The antibody covers a surface of a DUF7793 domain-containing protein from a Flavobacteriales bacterium that runs from the target's N-terminal strands, across several loops and helix ends, to its C-terminal helix and tail. Every structure and effect reported here comes from prediction, not measurement.

Target sequence: MTTELREIKTSAAILTRIRPGFLEAHYIGGAVLNTTTLAEVQKARRAVMGNAPYSLLSFIPEDVDYAMSAMNVDHLATDREEGALQAIAVVAHANMMEMILKLYFSNHPQLERIKVTPSEKEAREWLEEQMEELGQTGN

Starting Fv, numbered sequentially along each chain: VH: QVQLQESGPGLVKPSQTLSLTCSFSGFSLNTKHMGFGWIRQPSGKGLEWLAHIRHKDKKDYNPSLKSRLTISKDTSKNQVSLKITSVTAADTAVYFCAHSKVFENSFDYWGQGTLVTVSS VL: DIQMTQSTSSLSASVGDRVTITCRASQSISGDLNWYQQKPGKAVKLLIYYTDELESGVPSRFSGSGSGTDYTLTISSLQQEDFATYFCQQTRSFPWTFGQGTKLEIK

Predicted complex (target, then binder):
């Protein structure tokens, strides 16, 4: 366990580096997701993780409001292109699943390791499997 | 038994291109997801990071040398390569290749290093 | 660029001693610091990553600590095989940079 836990709060989310390679994002109830707030979240992910590759577990509460401008912005593009974002699991209510998949998939088929589910347990178990598979080396 | 082995020309003339190859073996997983880096050590000086390549061919270069460096990976041959163009005597060093894990920015396995001398 | 300074270039100590090697960054690196061991004729070995995480197969007498700009590597009871040069490295920002090394000599 590391002795240095890093956390940054933005207007939309709290980002916490849980351990090397593992970042959690807890979106704040009532937050508005637009081009400005998503850019703040992206900058916070960079500030927390530095140059480290990572897996992301995001929690999006039901009462988050999505602006139309957010649908046209790839807020994960830099992280994918830099090879930083390796896998992502999103915990969200079932009625938000299509919108969230559009935010993460529609313009960005290169990120193969993505899961969206209402079950935190399923999300955590799936993400741990991805991290184990990606992290295995001859050792 | 993870192993990395550098090979290079030994001697290179000024203004030429230095080509280095790192052969790796003993990894049990698809190397597309692994990172590899090049580090050099001039005689009597410290270690200098040169370049890093990770999955999906994401490449990062030391900014002071970026215009002269090219890193590439060929997983079908289990090789990582580095080219340095327009070499001078300042490029004389022992050159190391090293492996890094997907989620950690640390070099967990290194080669033995290969000496490259730039001399007319 | 973040400069890494190891203020001591050479140390002498006896088997059984507690040895501390220090490393200072020119700005905060938020724990993104690794320690390596280099012995003549051997490949460089990763000892510790992310300040205090012990690499698999490394003896427990090695430990790391620190935060912000100041980091240490400690060997709790020096063994004869610990004669080597030790390097710190930051990976917070590019270019990734190393300290100049501390050579540990056993009396």
């Amino acid at each position: 366990m590391t002795t240095e836990l890093r956390e940054i709060k933005t207007s939309a989310a709290i980002l916490t580096r849980i351990r090397p390679g593992f970042l959690e994002a807890h979106y704040i109830g009532g937050a508005v997701l637009n081009t400005t707030t998503l850019a703040e979240v992206q900058k916070a992910r960079r500030a927390v993780m530095g140059n480290a590759p990572y897996s992301l577990l995001s929690f999006i509460p039901e009462d988050v409001d999505y602006a139309m401008s957010a649908m046209n912005v790839d807020h994960l593009a830099t992280d994918r292109e830099e090879g930083a974002l390796q896998a992502i699991a999103v915990v969200a209510h079932a009625n938000m699943m299509e919108m969230i998949l559009k935010l993460y998939f529609s313009n960005h088929p290169q990120l193969e390791r993505i899961k969206v589910t209402p079950s935190e347990k399923e999300a955590r178990e799936w993400l741990e499997e991805q991290m184990e598979e990606l992290g295995q080396t001859g050792n | 038994q993870v192993q990395l082995q550098e090979s290079g020309p030994g001697l290179v003339k000024p203004s030429q291109t230095l080509s280095l190859t790192c052969s790796f073996s003993g990894f049990s997983l698809n190397t597309k997801h692994m990172g590899f880096g090049w580090i050099r050590q001039p005689s009597g000086k410290g270690l200098e990071w040169l370049a890093h390549i990770r999955h999906k061919d994401k490449k990062d270069y030391n900014p002071s040398l970026k215009s002269r460096l090219t890193i590439s990976k060929d997983t079908s041959k289990n090789q990582v390569s580095l080219k340095i163009t327009s070499v001078t005597a300042a490029d004389t060093a022992v050159y190391f290749c090293a492996h890094s894990k997907v989620f950690e920015n640390s070099f967990d396995y290194w080669g033995q290093g290969t000496l490259v001398t730039v001399s007319s | 660029d973040i400069q890494m300074t190891q203020s001591t270039s050479s140390l002498s100590a006896s088997v059984g001693d507690r040895v501390t090697i220090t490393c200072r960054a020119s700005q905060s690196i938020s724990g993104d610091l690794n320690w390596y061991q280099q012995k003549p004729g051997k490949a460089v070995k990763l000892l510790i990553y992310y300040t205090d995480e012990l690499e698999s197969g490394v003896p427990s007498r090695f430990s790391g600590s620190g935060s912000g700009t100041d980091y240490t590597l400690t060997i709790s009871s020096l063994q004869q095989e610990d004669f080597a040069t030790y390097f710190c490295q930051q990976t917070r920002s590019f270019p990734w940079t190393f300290g100049q090394g501390t050579k540990l000599e056993i009396k």

The first design carries light-chain Y50L, in CDR-L2, where the tyrosine rests against target Thr2, Arg17 and Pro20. Against the parent sequence (the best so far, here the starting Fv), the variant loses on predicted affinity. No reliable bound pose emerges. Leucine is hydrophobic too, but probably cannot replace a flat ring lying against proline and arginine.

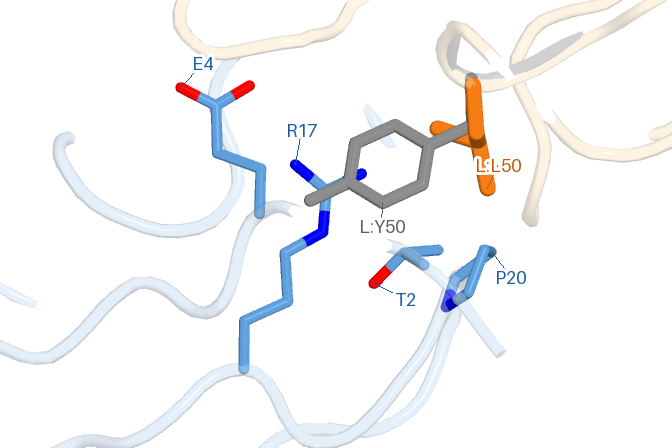
Light-chain Y50L overlaid on the parent pose, with the old side chain gray, the new one orange, and target Thr2, Glu4, Arg17 and Pro20 blue. Here and below, any dashes link polar atoms that lie close in one sampled model; a bond that most other predictions lack is treated as absent in the text.

Light-chain Y50S replaces the same tyrosine, beside target Thr2, Arg17 and Pro20, with a small polar residue. Here the mutation lowers predicted binding. The pose is again uncertain. Since neither a hydrophobic side chain nor a hydroxyl alone suffices, the ring's shape and reach likely matter.

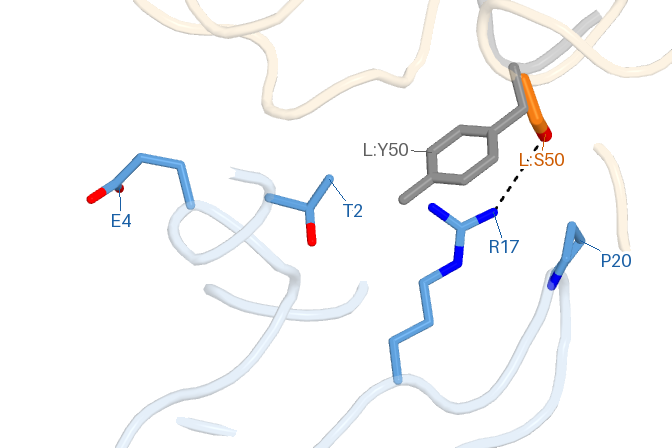
Light-chain Y50S with target Thr2, Glu4, Arg17 and Pro20.

Heavy-chain F103L changes a CDR-H3 residue that nestles among target Gly21, Tyr54, Gln86, Met131 and Leu134. As modeled, it appears to impair binding to the target. The leucine cannot be placed with confidence, and it may be too small to fill this largely hydrophobic site.

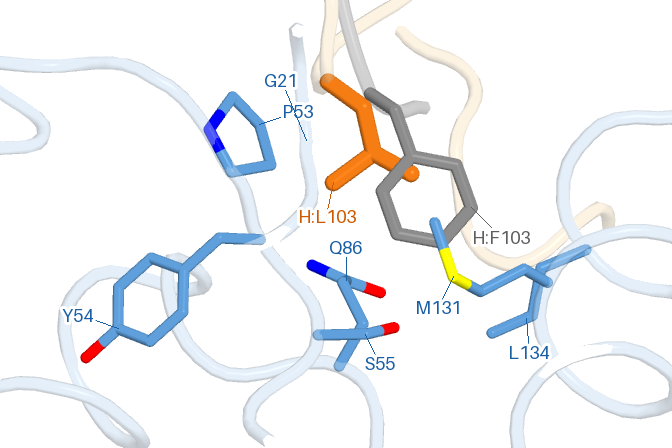
Heavy-chain F103L overlaid on the parent pose, with target Gly21, Tyr54, Gln86, Met131 and Leu134.

The next design combines heavy-chain N105W/light-chain Y50R. The asparagine, in CDR-H3, hydrogen-bonds to the backbone of target Asn51, while the tyrosine meets target Thr2, Arg17 and Pro20. Against the parent sequence, the pair loses on computed affinity and yields no dependable pose. The new arginine may be repelled by target Arg17, and tryptophan may forfeit the hydrogen bond, but their effects cannot be separated.

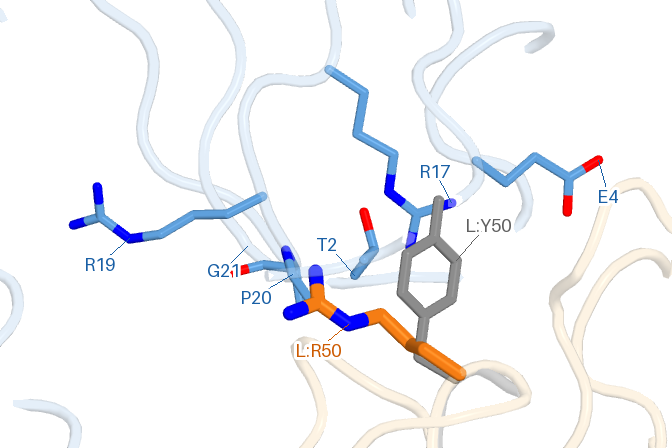
Light-chain Y50R overlaid on the parent pose, with target Thr2, Glu4, Arg17, Arg19 and Pro20.

Heavy-chain K56E reverses the charge of a CDR-H2 lysine that has no consistent target contact. Here the reversal lowers expected binding, and the binding geometry is unresolved. Contacts do not explain the loss, although a glutamate might be unwelcome on a loop that approaches target Glu82.

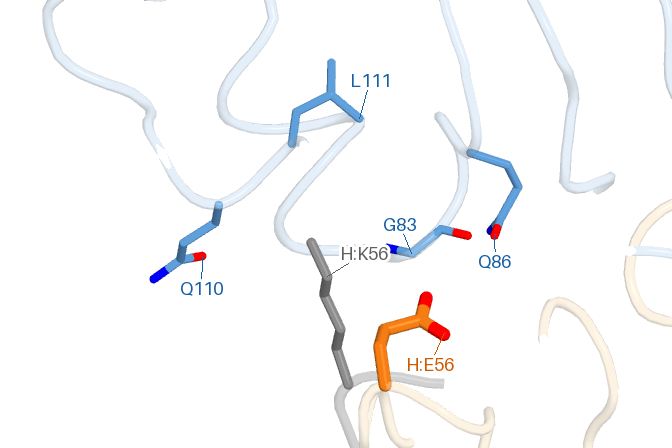
Heavy-chain K56E overlaid on the parent pose, with target Gly83, Gln86, Gln110 and Leu111.

Heavy-chain E104D shortens an acidic CDR-H3 side chain with no regular partner on the target. The modeled mutation appears to enhance binding, and it enters the parent sequence. The aspartate only grazes target Pro20, hardly enough to account for the gain. Perhaps the same charge is easier to accommodate on a shorter, less flexible side chain.

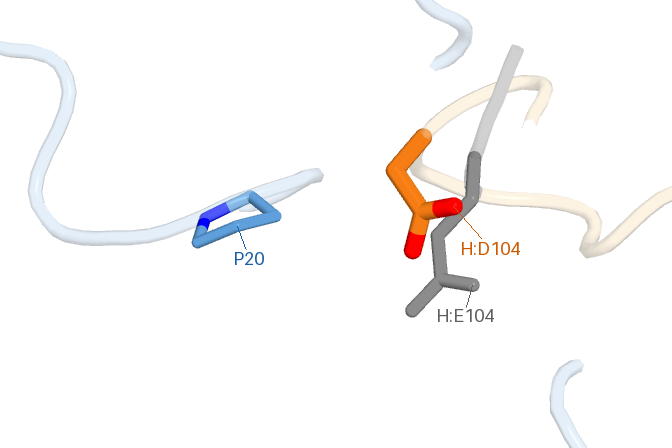
Heavy-chain E104D with target Pro20.

On this new parent, heavy-chain K101R exchanges one positive residue for another in CDR-H3, where the lysine makes no lasting target contact. The variant loses heavily on predicted affinity and is dropped. With no trustworthy pose, the cause is unclear, though the broader guanidinium group could disturb the loop's shape.

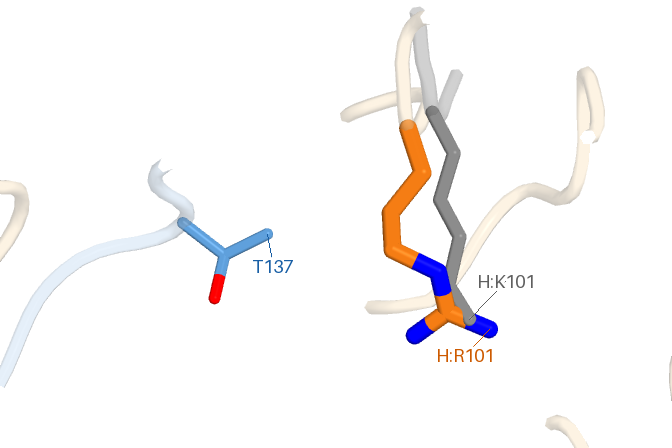
Heavy-chain K101R with target Thr137.

Light-chain E53Y replaces a CDR-L2 glutamate that does not steadily engage the target. Here the mutation raises predicted binding and is carried forward. The tyrosine lies against target Pro20, while a backbone-to-backbone hydrogen bond between light-chain Arg92 and target Asn51 disappears. Aromatic rings pair well with proline, which plausibly outweighs that loss.

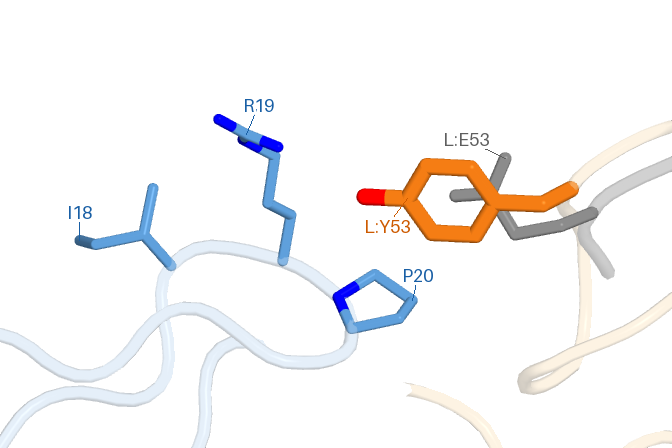
Light-chain E53Y with target Ile18, Arg19 and Pro20.

What is modeled next is heavy-chain N105L, which removes the amide that hydrogen-bonds to the backbone of target Asn51. It appears to impair binding, so the asparagine stays. Leucine does settle against target Asn51 and Pro53, but nonpolar contact seems a poor trade for satisfying a polar backbone group.

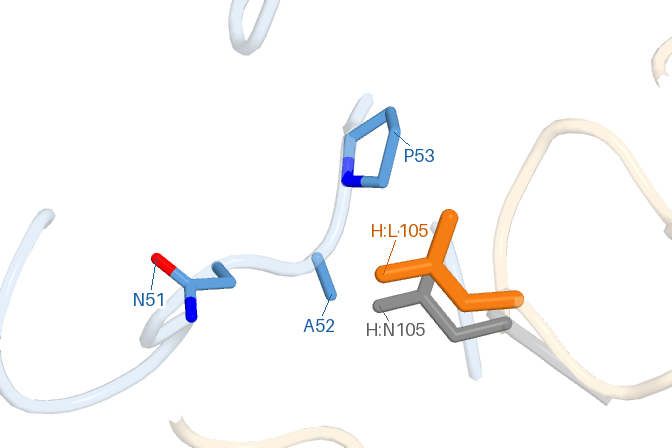
Heavy-chain N105L with target Asn51, Ala52 and Pro53.

Heavy-chain K101R returns, now on a parent containing light-chain Tyr53, with the lysine still lacking a stable target contact. Against this parent sequence, the variant loses on computed affinity by a wide margin. Once more no convincing pose is found. Contacts offer no explanation, but the repeat suggests that the lysine supports the interface indirectly.

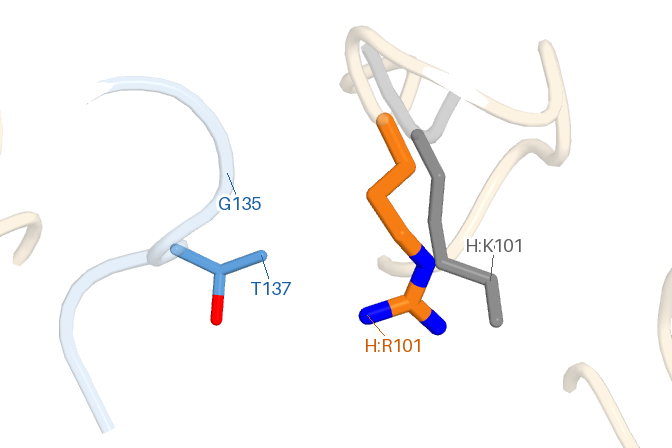
Heavy-chain K101R with target Gly135 and Thr137.

Heavy-chain H55Y alters a CDR-H2 histidine that hydrogen-bonds to target Gln86 in the starting design but only brushes it in the current parent. Here the mutation raises modeled binding and is kept. The tyrosine lightly touches target Gln86 and Glu112, and elsewhere heavy-chain Ser28 gains a backbone-to-backbone hydrogen bond with target Thr137. Such faint local contacts suggest that the benefit may come from a shift in how the heavy chain sits.

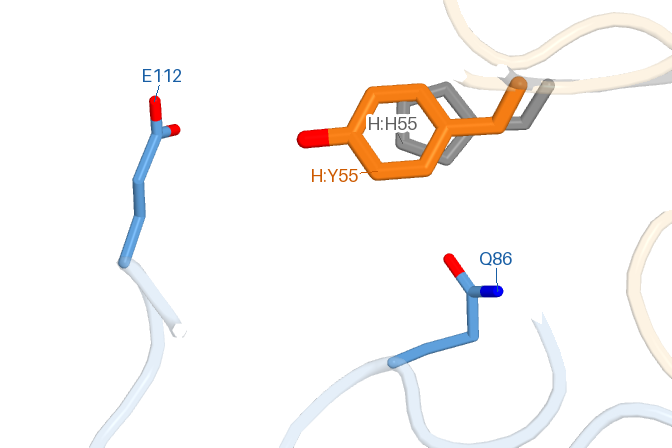
Heavy-chain H55Y with target Gln86 and Glu112.

Heavy-chain V102N/light-chain D52H changes CDR-H3 and CDR-L2 together. The valine leans on target Gln86, and the aspartate has no persistent contact. In the prediction, the pair appears to enhance binding, and both mutations join the parent sequence. The asparagine hydrogen-bonds to target Gln86 and the backbone of target Leu134, while the histidine rests on target Met1 and Thr3. Heavy-chain Phe103 trades contact with target Gln86 for target Pro53, and both light-chain Tyr50 and the backbone of light-chain Ser30 gain hydrogen bonds to target Arg17. Better polar pairing and wider coverage of the N-terminus could each help, but neither mutation is tested alone.

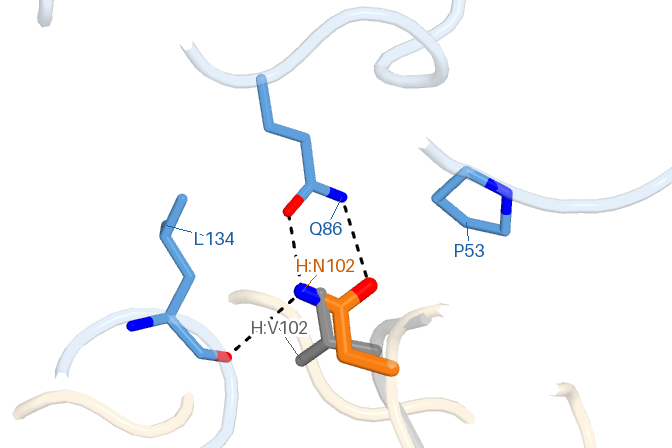
Heavy-chain V102N with target Pro53, Gln86 and Leu134.

Light-chain S30W enlarges a CDR-L1 serine that hydrogen-bonds to target Arg6 and, through its backbone, to target Arg17. Against the parent sequence, the variant roughly ties on predicted affinity and is not adopted. The tryptophan's backbone bonds to both arginines, and the residue presses against target Arg6 and Ile8. Light-chain Arg92 also no longer sits near the like charge of target Arg6. These gains may simply offset the loss of the serine hydroxyl.

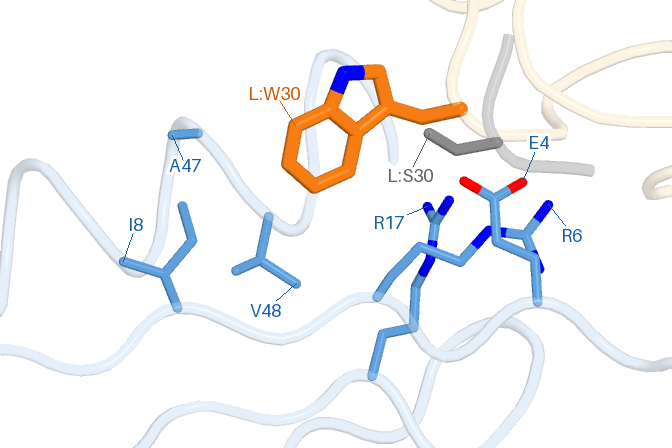
Light-chain S30W with target Glu4, Arg6, Ile8 and Arg17.

Light-chain S30N puts an amide in place of the same serine, the partner of target Arg6 and Arg17. Here the mutation lowers predicted binding, and serine remains. The asparagine merely skims target Glu4, Arg6, Arg17 and Val48, without either hydrogen bond. Because the much larger tryptophan is tolerated, lost bonding is a likelier cause than size.

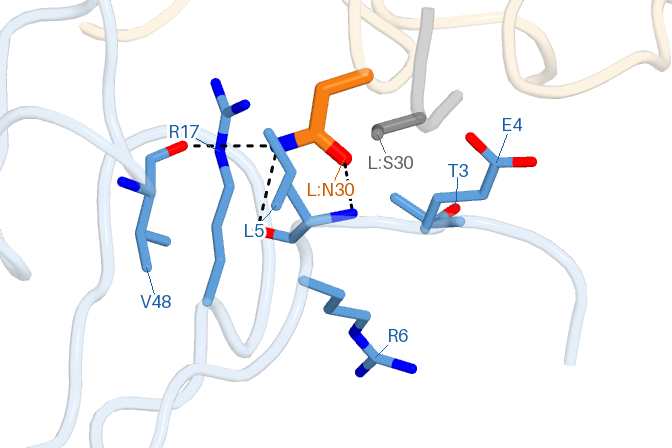
Light-chain S30N with target Glu4, Arg6, Arg17 and Val48.

The best design overall carries heavy-chain H55Y/V102N/E104D and light-chain D52H/E53Y. It is predicted to bind far better than the starting Fv, with moderate confidence in the modeled interface.

Final sequence: VH: QVQLQESGPGLVKPSQTLSLTCSFSGFSLNTKHMGFGWIRQPSGKGLEWLAHIRYKDKKDYNPSLKSRLTISKDTSKNQVSLKITSVTAADTAVYFCAHSKNFDNSFDYWGQGTLVTVSS VL: DIQMTQSTSSLSASVGDRVTITCRASQSISGDLNWYQQKPGKAVKLLIYYTHYLESGVPSRFSGSGSGTDYTLTISSLQQEDFATYFCQQTRSFPWTFGQGTKLEIK

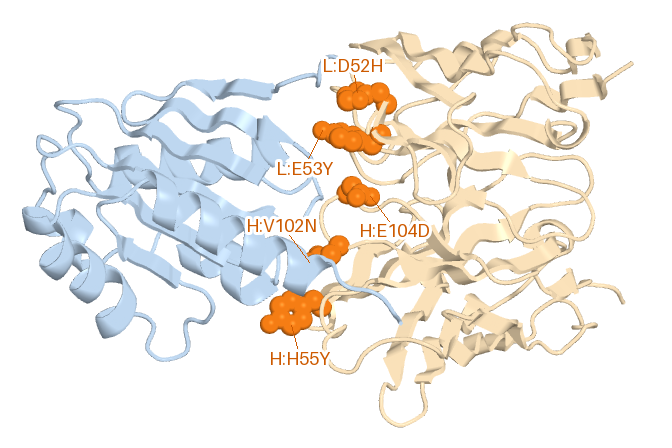
The final complex, with the target pale blue, the antibody pale orange and the side chains that differ from the start as orange spheres.

For this target, the predictions favor aromatic rings at two sites. Heavy-chain Phe103 occupies the patch formed by target Gly21, Pro53, Tyr54, Met131 and Leu134. Light-chain Tyr50 and Tyr53 both cover target Pro20, and the former also bonds to target Arg17. Tyrosine is preferred to histidine at heavy-chain position 55 as well, where it ends up against target Gly83.

Around these rings, the predictions favor compact polar residues. Heavy-chain Asn105 bonds to the backbone of target Asn51, light-chain Ser30 engages target Arg6 and Arg17, and light-chain Asp32, never varied, forms a salt bridge with target Arg17. Heavy-chain Asn102 and light-chain His52 are supported as a pair, and aspartate is preferred to glutamate at heavy-chain position 104.

The predictions argue against removing the rings at heavy-chain 103 or light-chain 50, making heavy-chain 105 hydrophobic, or placing asparagine at light-chain 30. They also disfavor glutamate at heavy-chain 56 and, most strongly, arginine at heavy-chain 101, so a residue without an evident target contact is not necessarily free to change.